User: The target is a DUF6915 family protein from Chitinophaga: MNYWKHSLLSKKKFDGEAADYLHIHKFLDSSKLFYFNLRHRILLHHTYGIDLCTKKFGETLVNSSNQTILVRDIAAEHCKEDLLGVVPTLNQWFKY

The starting antibody Fv, numbered sequentially along each chain: VH: QVQLQQSGADLVRPGASVKLSCTASGFTITDDWIHWVKQRPEQGLEWIGRIDPKDGDTKYAPKFQDKATLTADTSSNTAYLQLSSLTSEDTAVYYCGRLGFEGSWGQGTTLTVSS VL: DIVMTQSQKLMSTSVGDRVSITCKASQILDGKVAWYQQKPGQSPKPLIYLASIRYTGVPDRFTGSGSGTDFTLTINNVQSDDLADYFCLQHDYYPHTFGAGTKLELK

Predicted structure:
């Protein structure tokens, strides 16, 4: 259900309807289904995970209010909301 | 060295407004959100809100919605907290901070509101 | 608003001990809990984020754990430098909310 919360935040920031953004947030949170660990975000919550998101869904989407939104902006906002304002690189996740 | 340097202690009268500053060094203020936190001995730590200096987007705790205004000036690498209609309840230490991976807090600004 | 309850306001310990500081959320969280250390006259210092990940420079004797509503900061081999106030923060819901703190003092 965390991805629905992100979809509501996307509606507030980008207009349209929350359902317009649901597939983006489900993709970014998809690792949660396979990991028992609070670190599940390491798989997709980073700059490369955002790039994967744009490859999967395209660079843009058109919301139900007929506005064109960058998919990377939706994905970046998902990461920032989870991580207190940061879109990390994968290296930052590993903390050497 | 990464730092958030906050403006110095301030003494103000009730009803006035004040603008507290938070200047980044060692990083660009648009890299992360800047969060603001109020601390009083009896009430502990309270999250005021945050700003994304990249686009000016803000989020406030409802308690502070009509009290606080967050802004950022990317050219001076500085975030600001403006507090309006000051009362004795606004007497506190105010912190700015990055709360994500890079985690850093300013040294705090003591605000005293006294009649 | 989410209430973060730190039921122990004060904990007495000895150097070398293991101490567990708890934080209970008023509803289920998705692991978005952070821990901070604060000494008198200083700003809070980050210890843990996302319930279990240490910030850079934090000694590995500090560990975070828990899920759902129950979160724990464990300090192994307590040092005198660890005597401070400890606060949890939830950032899963707006507004973000802190626990009231647990003071760790030397016996």
């Amino acid at each position: 259900m965390n991805y629905w919360k992100h979809s509501l935040l996307s509606k507030k920031k980008f207009d349209g309807e929350a359902a317009d953004y649901l597939h983006i947030h489900k993709f970014l949170d998809s690792s949660k289904l396979f990991y028992f660990n609070l670190r599940h975000r390491i798989l997709l919550h980073h700059t490369y995970g955002i790039d994967l998101c744009t490859k999967k869904f395209g660079e843009t989407l058109v919301n139900s209010s007929n506005q064109t939104i960058l998919v990377r902006d939706i994905a970046a906002e998902h990461c920032k909301e989870d991580l207190l304002g940061v879109v990390p690189t994968l290296n930052q996740w590993f903390k050497y | 060295q990464v730092q958030l340097q906050q403006s110095g202690a301030d003494l103000v009268r009730p009803g006035a407004s004040v603008k507290l500053s938070c200047t980044a060094s060692g990083f660009t203020i648009t890299d992360d959100w800047i969060h603001w936190v109020k601390q009083r001995p009896e009430q502990g730590l309270e999250w005021i809100g945050r700003i994304d200096p990249k686009d000016g987007d803000t989020k406030y705790a409802p308690k502070f919605q009509d009290k606080a205004t967050l802004t950022a000036d990317t050219s001076s690498n500085t975030a600001y907290l403006q507090l309006s209609s000051l009362t004795s309840e606004d007497t506190a230490v105010y912190y700015c901070g990055r709360l994500g991976f890079e985690g850093s807090w300013g040294q705090g600004t003591t605000l005293t509101v006294s009649s | 608003d989410i209430v973060m309850t730190q039921s122990q306001k004060l904990m007495s310990t000895s150097v070398g001990d293991r101490v567990s500081i708890t934080c209970k959320a008023s509803q289920i969280l998705d692991g978005k809990v952070a821990w901070y250390q604060q000494k008198p006259g200083q700003s809070p210092k980050p210890l843990i984020y996302l319930a279990s990940i240490r910030y850079t420079g934090v000694p590995d004797r500090f560990t975070g754990s828990g899920s759902g509503t129950d979160f724990t900061l464990t300090i192994n081999n307590v040092q005198s430098d660890d005597l401070a106030d400890y606060f949890c923060l939830q950032h899963d819901y707006y507004p973000h909310t802190f626990g009231a703190g647990t003071k760790l003092e030397l016996k």

All structures and binding effects here are evaluated computationally, not measured.

What's the predicted outcome of the first trial, heavy D to S at position 57 with light G to S at 31?

Advisor: No meaningful shift, so the start remains the incumbent. Heavy S57 removes an acid from beside target E77 but only grazes target K13. Light S31 merely brushes target L38 and R41.

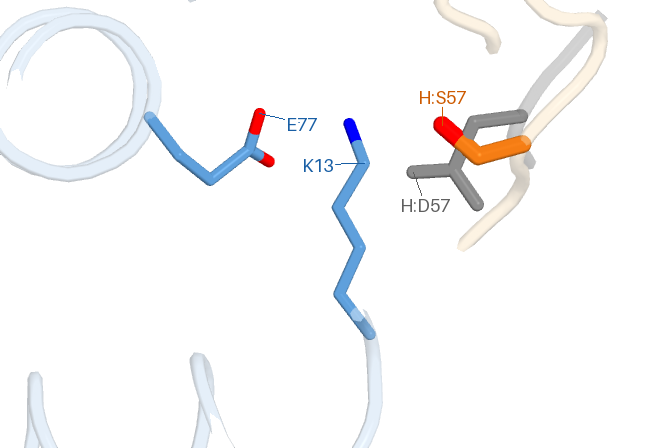
Heavy D to S at 57 near target K13 and E77, with the old side chain gray, the new orange and the target blue. These views use one predicted model apiece and draw its polar contacts as dashes; the description keeps to bonds found in a majority of the models.

User: Where does heavy D to S at 32, with heavy D to Y at 57, stand against the incumbent?

Advisor: Ahead in the predictions, and both swaps carry forward. Heavy S32, like the aspartate, skims target G85 and V86. Heavy Y57 packs against target K13, while heavy R50 gains a salt bridge to target E77. Serine also removed the charge at 57, so the ring's packing may matter, though neither swap is isolated.

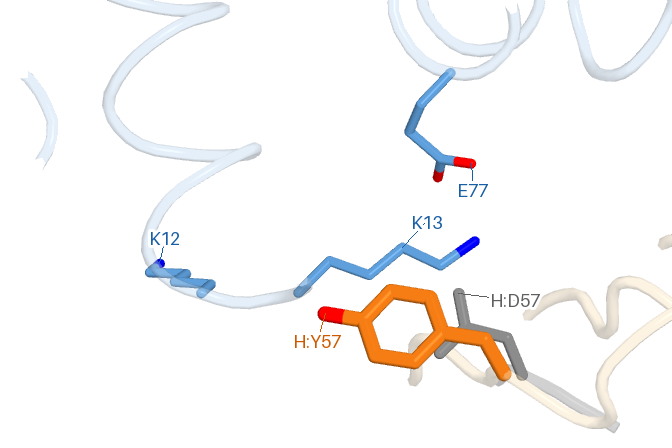
Heavy D to Y at 57, with target K12, K13 and E77.

User: Does heavy L to G at 99, with light K to N at 32, make a weaker binder?

Advisor: The prediction is about equivalent, so the incumbent stays. Light K32 bridged to target D82 but sat near the positive target K5 and R41; asparagine hydrogen-bonds to D82 and R41 instead. Heavy G99 gives up packing on target L84, while heavy G100 gains a backbone bond to target L83. Gains and losses may cancel.

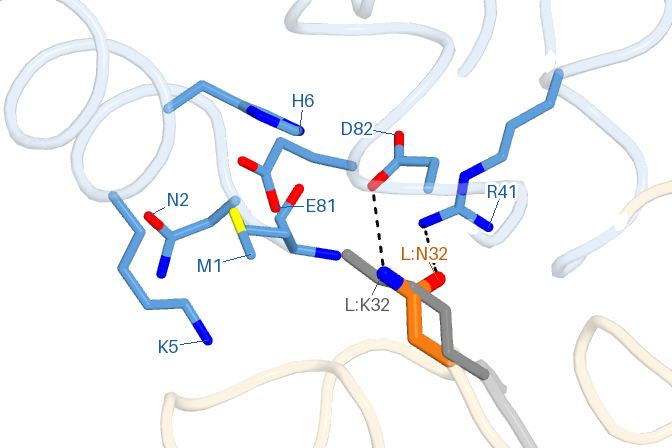
Light K to N at 32, with target residues including K5, R41 and D82.

User: Could heavy G to I at 100, heavy F to I at 101 and light Y to V at 49 tighten the hold?

Advisor: No, the modelled hold is looser. Heavy I100 packs on target L83 and light V49 on target W93. However, heavy I101 keeps only target V86, losing the phenylalanine's contacts with P88, Q92 and W93. That patch probably prefers a broad ring, though heavy R50's salt bridges also disappear.

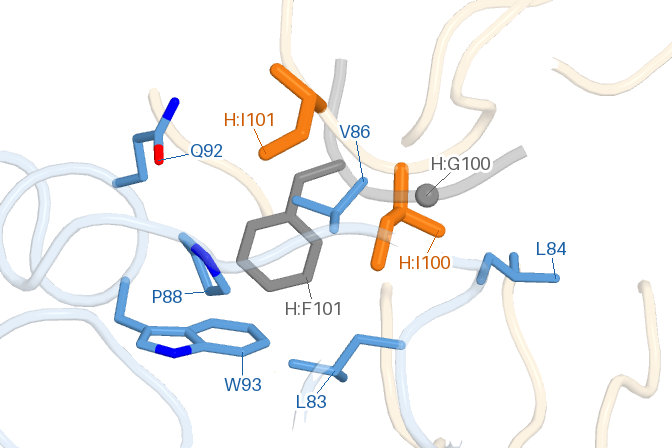
Heavy F to I at 101 and G to I at 100, with target residues including L83, P88 and W93.

User: Do heavy D to A at 31, heavy D to N at 52 and light R to H at 54 do anything to binding?

Advisor: Yes, they greatly weaken predicted binding. Heavy 31 and light 54 had only glancing contacts. Heavy N52 keeps the aspartate's shape but loses its salt bridge to target K80, making it the likeliest cause.

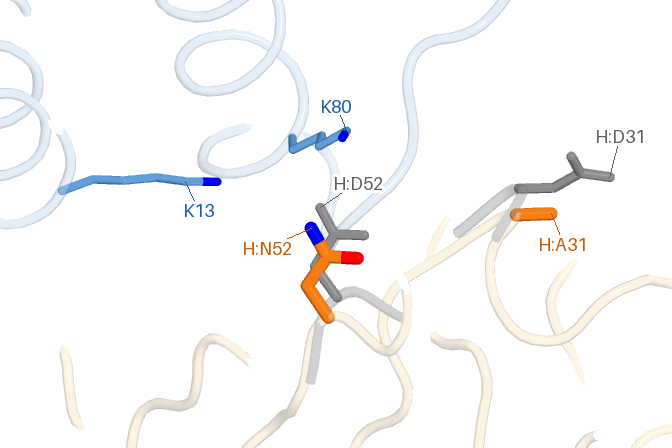
Heavy D to N at 52 and D to A at 31, with target K13 and K80.

User: Would you expect heavy R to S at 50, Y to W at 57 and G to L at 100, plus light Y to K at 94, to loosen the hold?

Advisor: Yes, it loosens in the model. Heavy W57 still lies against target K13, and heavy L100 adds packing on target L83 and L84. Light K94 pairs with target E81 but abandons target L9. Heavy S50 loses the arginine's bridges to target E77 and E81, which may outweigh the gains.

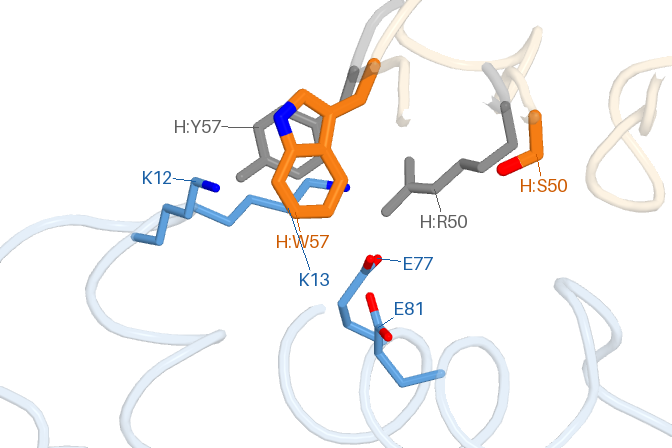
Heavy Y to W at 57 and R to S at 50, with target K12, K13, E77 and E81.

User: What's the outcome of heavy S to Y at 32, heavy D to Q at 55 and light H to K at 91?

Advisor: A large predicted reduction, with no reliable pose to inspect. Heavy D55 had paired with target K13, and light H91 had rested on target L84. Losing that pair or putting a charge against leucine could hurt, as could bulk at heavy 32.

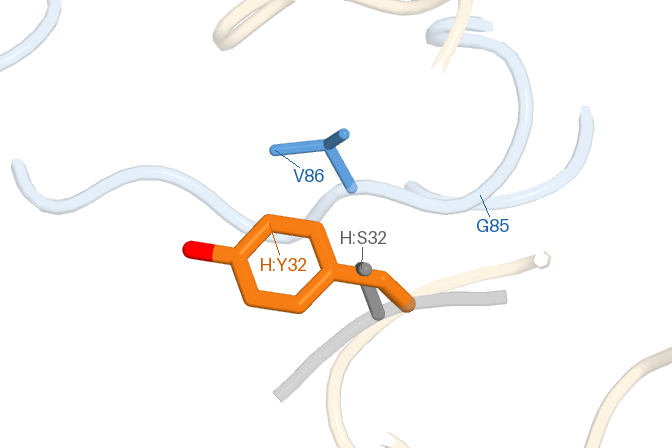
Heavy S to Y at 32, with target G85 and V86.

User: Where does heavy Y to D at 57, with light K to S at 32, A to D at 51 and H to L at 91, stand?

Advisor: Far behind the incumbent, as computed. Light L91 preserves packing on target L84, and light D51 makes no lasting contact. Heavy D57 gives up packing on target K13, light S32 loses the bridge to target D82, and heavy R50 loses its bridges too. The damage may be cumulative.

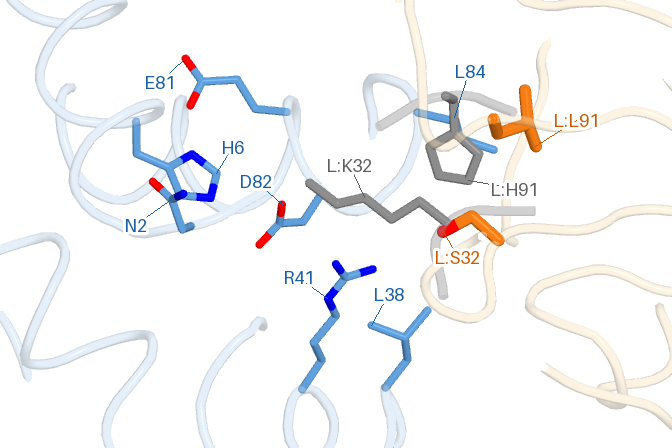
Light K to S at 32 and H to L at 91, with target residues including R41, D82 and L84.

User: Is the binder weaker with heavy D to Q at 55 and K to D at 59?

Advisor: Yes, it is predicted to be much weaker. Heavy D59 turns a repulsion with target K12 into a salt bridge, but heavy Q55 loses the bridge to target K13, and heavy R50 parts from target E77. The new pair apparently cannot replace those.

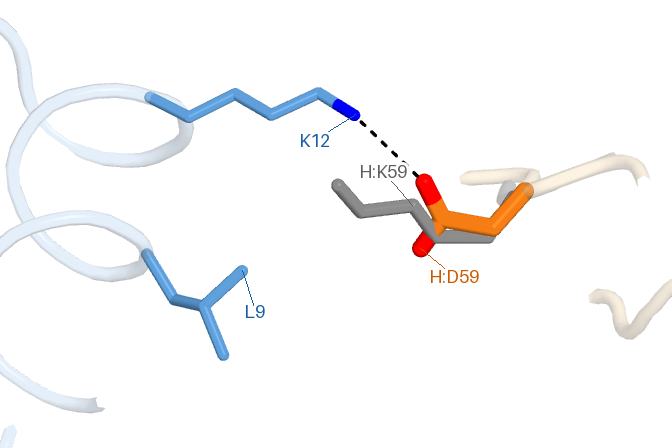
Heavy K to D at 59, with target L9 and K12.

User: Could heavy S to Y at 32, W to K at 33 and Y to E at 57, plus light D to Y at 30, give a tighter hold?

Advisor: No, a far looser one is predicted, and the placement is uncertain. Heavy W33 had covered target K80, E81 and G85, heavy Y57 had lain on target K13, and light D30 had bridged target K32 and R41. Replacing them together probably strips anchors from both chains.

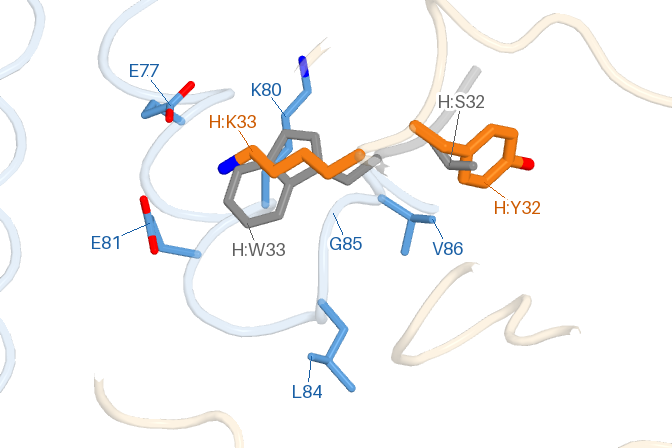
Heavy W to K at 33 and S to Y at 32, overlaid on the earlier pose, with target residues including K80, E81 and G85.

User: Do heavy Y to V at 57 and G to R at 100, with light I to V at 53 and Y to D at 94, affect binding?

Advisor: Yes, modelled binding falls sharply, leaving no trustworthy pose. Heavy R100 would bring a long, charged side chain to hydrophobic target L83, L84 and V86. Light D94 would put an acid where tyrosine hydrogen-bonded to target E81. Either could hurt, as could the smaller valines.

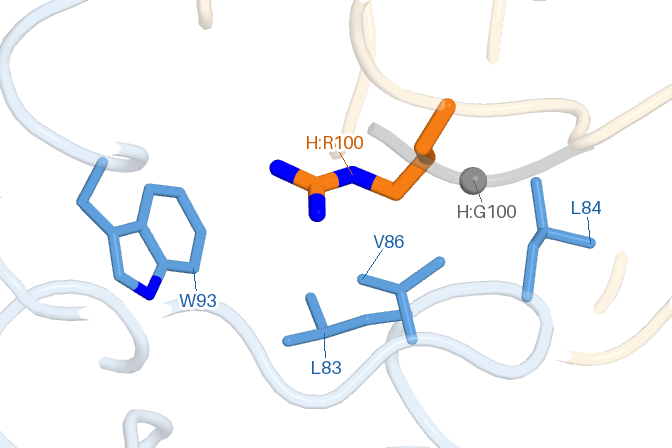
Heavy G to R at 100, with target L83, L84, V86 and W93.

User: Would light D to L at 30 and D to N at 92 loosen the hold?

Advisor: Yes, according to the prediction. Light L30 packs on target N2 but loses the bridges to target K32 and R41. Light N92 keeps its backbone bond to target K5 without the salt bridge. This suggests that the basic patch wants negative partners.

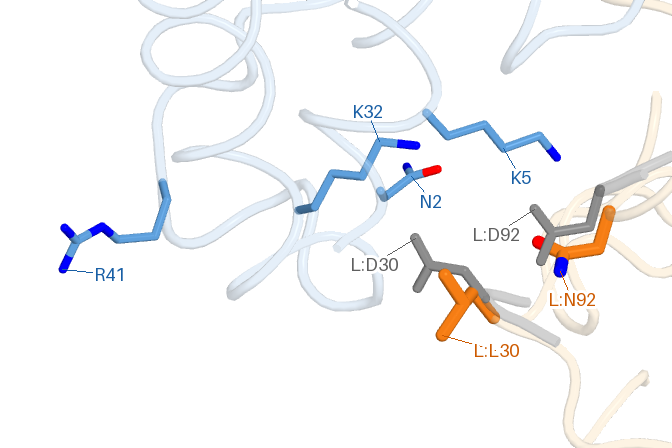
Light D to L at 30 and D to N at 92, with target N2, K5, K32 and R41.

User: What comes of heavy L to G at 99, with light G to D at 31, K to N at 32 and Y to E at 93?

Advisor: A predicted improvement, giving a new incumbent. Light D31 forms a salt bridge with target R41, and light E93 adds one to target K5 while keeping the tyrosine's packing. Light N32 bonds to target M1 and D82, and the heavy G100 backbone bond to target L83 appears again. The swaps at heavy 99 and light 32 were neutral as a pair, so the added acids probably make the difference.

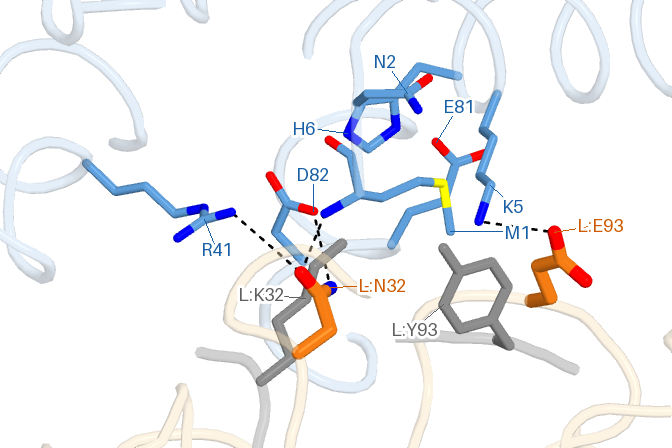
Light K to N at 32 and Y to E at 93, with target residues including M1, K5 and D82.

User: Where does heavy S to K at 32, G to N at 99 and F to W at 101, with light L to I at 50, stand?

Advisor: Behind the incumbent in the model. Heavy K32 and N99 add packing on target V86 and L84, and heavy W101 keeps the phenylalanine's partners. However, light I50 loses target R41, and heavy G100's backbone bond goes. These losses may count, but the contacts give no clear explanation.

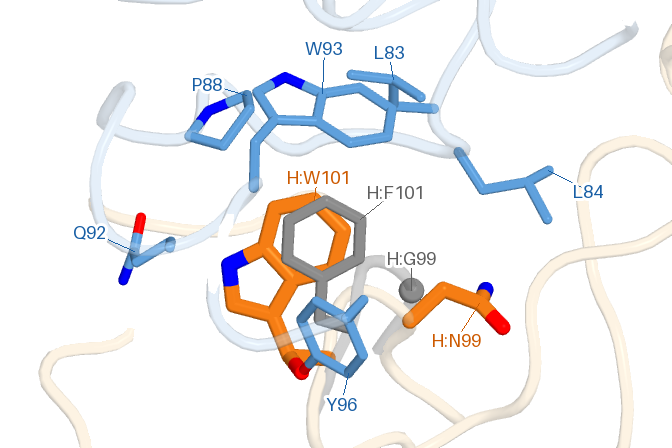
Heavy F to W at 101 and G to N at 99, with target residues including L84, P88 and W93.

User: Is the binder weaker with heavy G to N at 103, light L to H at 50 and light H to Y at 96?

Advisor: It is predicted to be stronger, in fact, and becomes the incumbent. Light H50 keeps leucine's packing on target R41 and L83, and its polar ring allows a hydrogen bond to the target D82 backbone. Light Y96 packs against target L84, which histidine only grazed, while heavy N103 just brushes it. Both light swaps plausibly contribute.

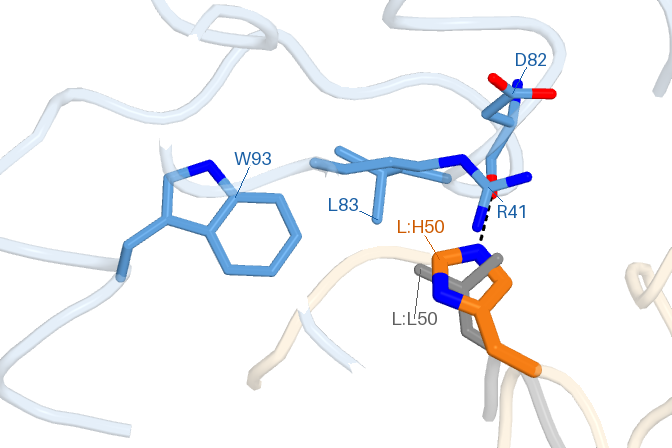
Light L to H at 50, with target R41, D82, L83 and W93.

User: Could light H to R at 50, I to V at 53 and T to S at 56 tighten the hold?

Advisor: No, the computed hold is looser. Light R50 keeps the backbone bond but loses target L83 and sets a positive charge beside target R41. The shorter light V53 no longer reaches target L38 and R39. Light S56's packing on target Y96 apparently cannot compensate.

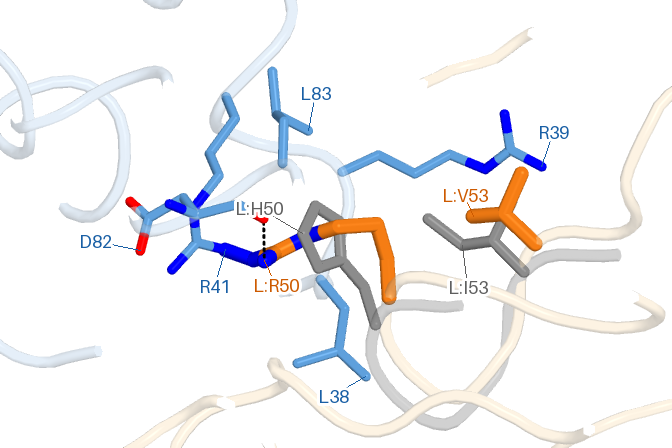
Light H to R at 50 and I to V at 53, with target L38, R39, R41, D82 and L83.

User: Do heavy D to T at 52 and Y to N at 57, with light D to E at 30 and N to S at 32, change binding?

Advisor: Yes, they weaken it in the prediction. Light E30 preserves the aspartate's contacts, but light S32 loses the bond to target D82. Heavy T52 and N57 give up target K80 and K13, which likely matters too.

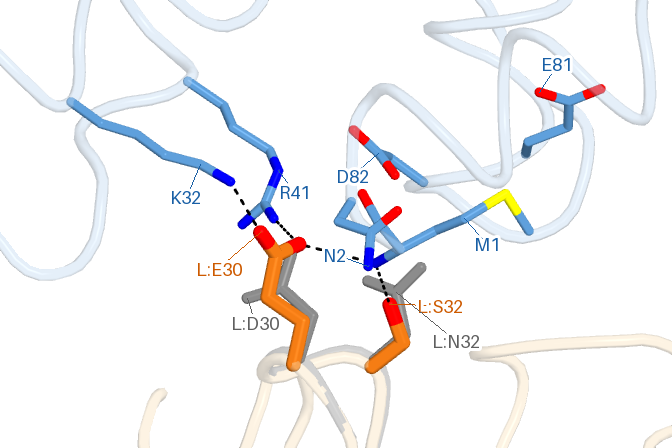
Light D to E at 30 and N to S at 32, with target residues including K32, R41 and D82.

User: Would you expect heavy D to Q at 52, with light N to Y at 32 and H to K at 91, to loosen the hold?

Advisor: Yes, greatly, and the model finds no dependable pose. Heavy Q52 cannot form the salt bridge to target K80. Light Y32 and K91 may crowd the spot where asparagine and histidine met target E81, D82 and L84.

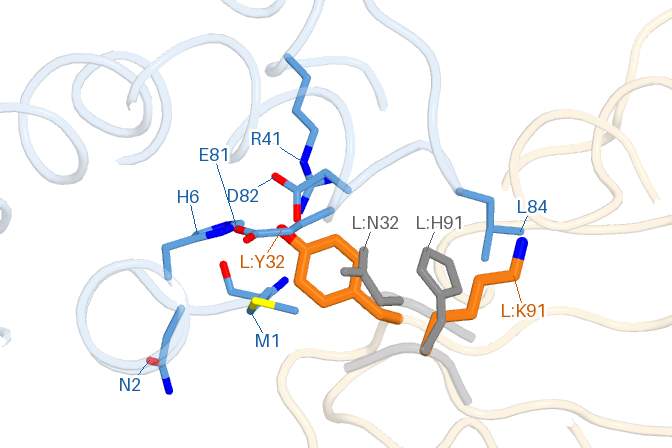
Light N to Y at 32 and H to K at 91, overlaid on the earlier pose, with target residues including E81, D82 and L84.

User: Which design is best overall?

Advisor: The one from trial 15, with a confidently modelled interface and far better predicted binding than the start. It carries heavy S32, Y57, G99 and N103, and light D31, N32, H50, E93 and Y96: VH: QVQLQQSGADLVRPGASVKLSCTASGFTITDSWIHWVKQRPEQGLEWIGRIDPKDGYTKYAPKFQDKATLTADTSSNTAYLQLSSLTSEDTAVYYCGRGGFENSWGQGTTLTVSS VL: DIVMTQSQKLMSTSVGDRVSITCKASQILDDNVAWYQQKPGQSPKPLIYHASIRYTGVPDRFTGSGSGTDFTLTINNVQSDDLADYFCLQHDEYPYTFGAGTKLELK

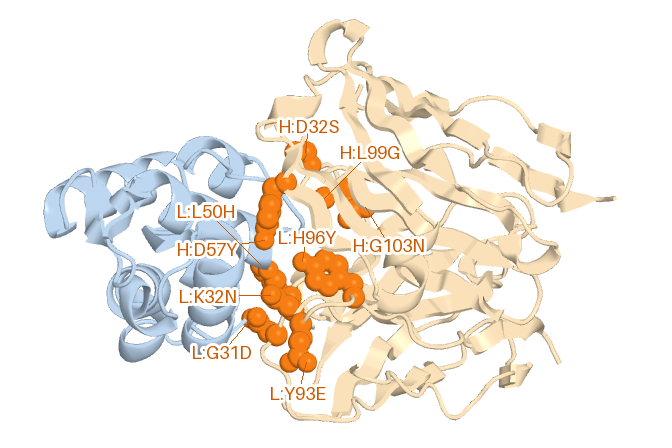
The final complex, with the target pale blue, the binder pale orange and changed side chains as orange spheres.

User: What does this target want from a binder?

Advisor: The predictions favor acids facing its basic residues: light 30 and 31 for target R41, light 30 also for target K32, light 92 and 93 for target K5, and heavy 52 and 55 for target K80 and K13.

They also favor rings. Heavy W33 and H35 and light H50, H91 and Y96 surround the target stretch from K80 to G85, heavy F101 covers target P88 and W93, and heavy Y57 lies on target K13. Glycines at heavy 99 and 100 accompany a backbone bond to target L83, while light N32 bonds to target D82 and light I53 reaches target L38 and R39.

They disfavor removing those acids, losing the ring at heavy 33 or 101, enlarging heavy 100, and placing positive charges at light 50 or 91. Since every trial combines swaps, each individual preference remains an inference.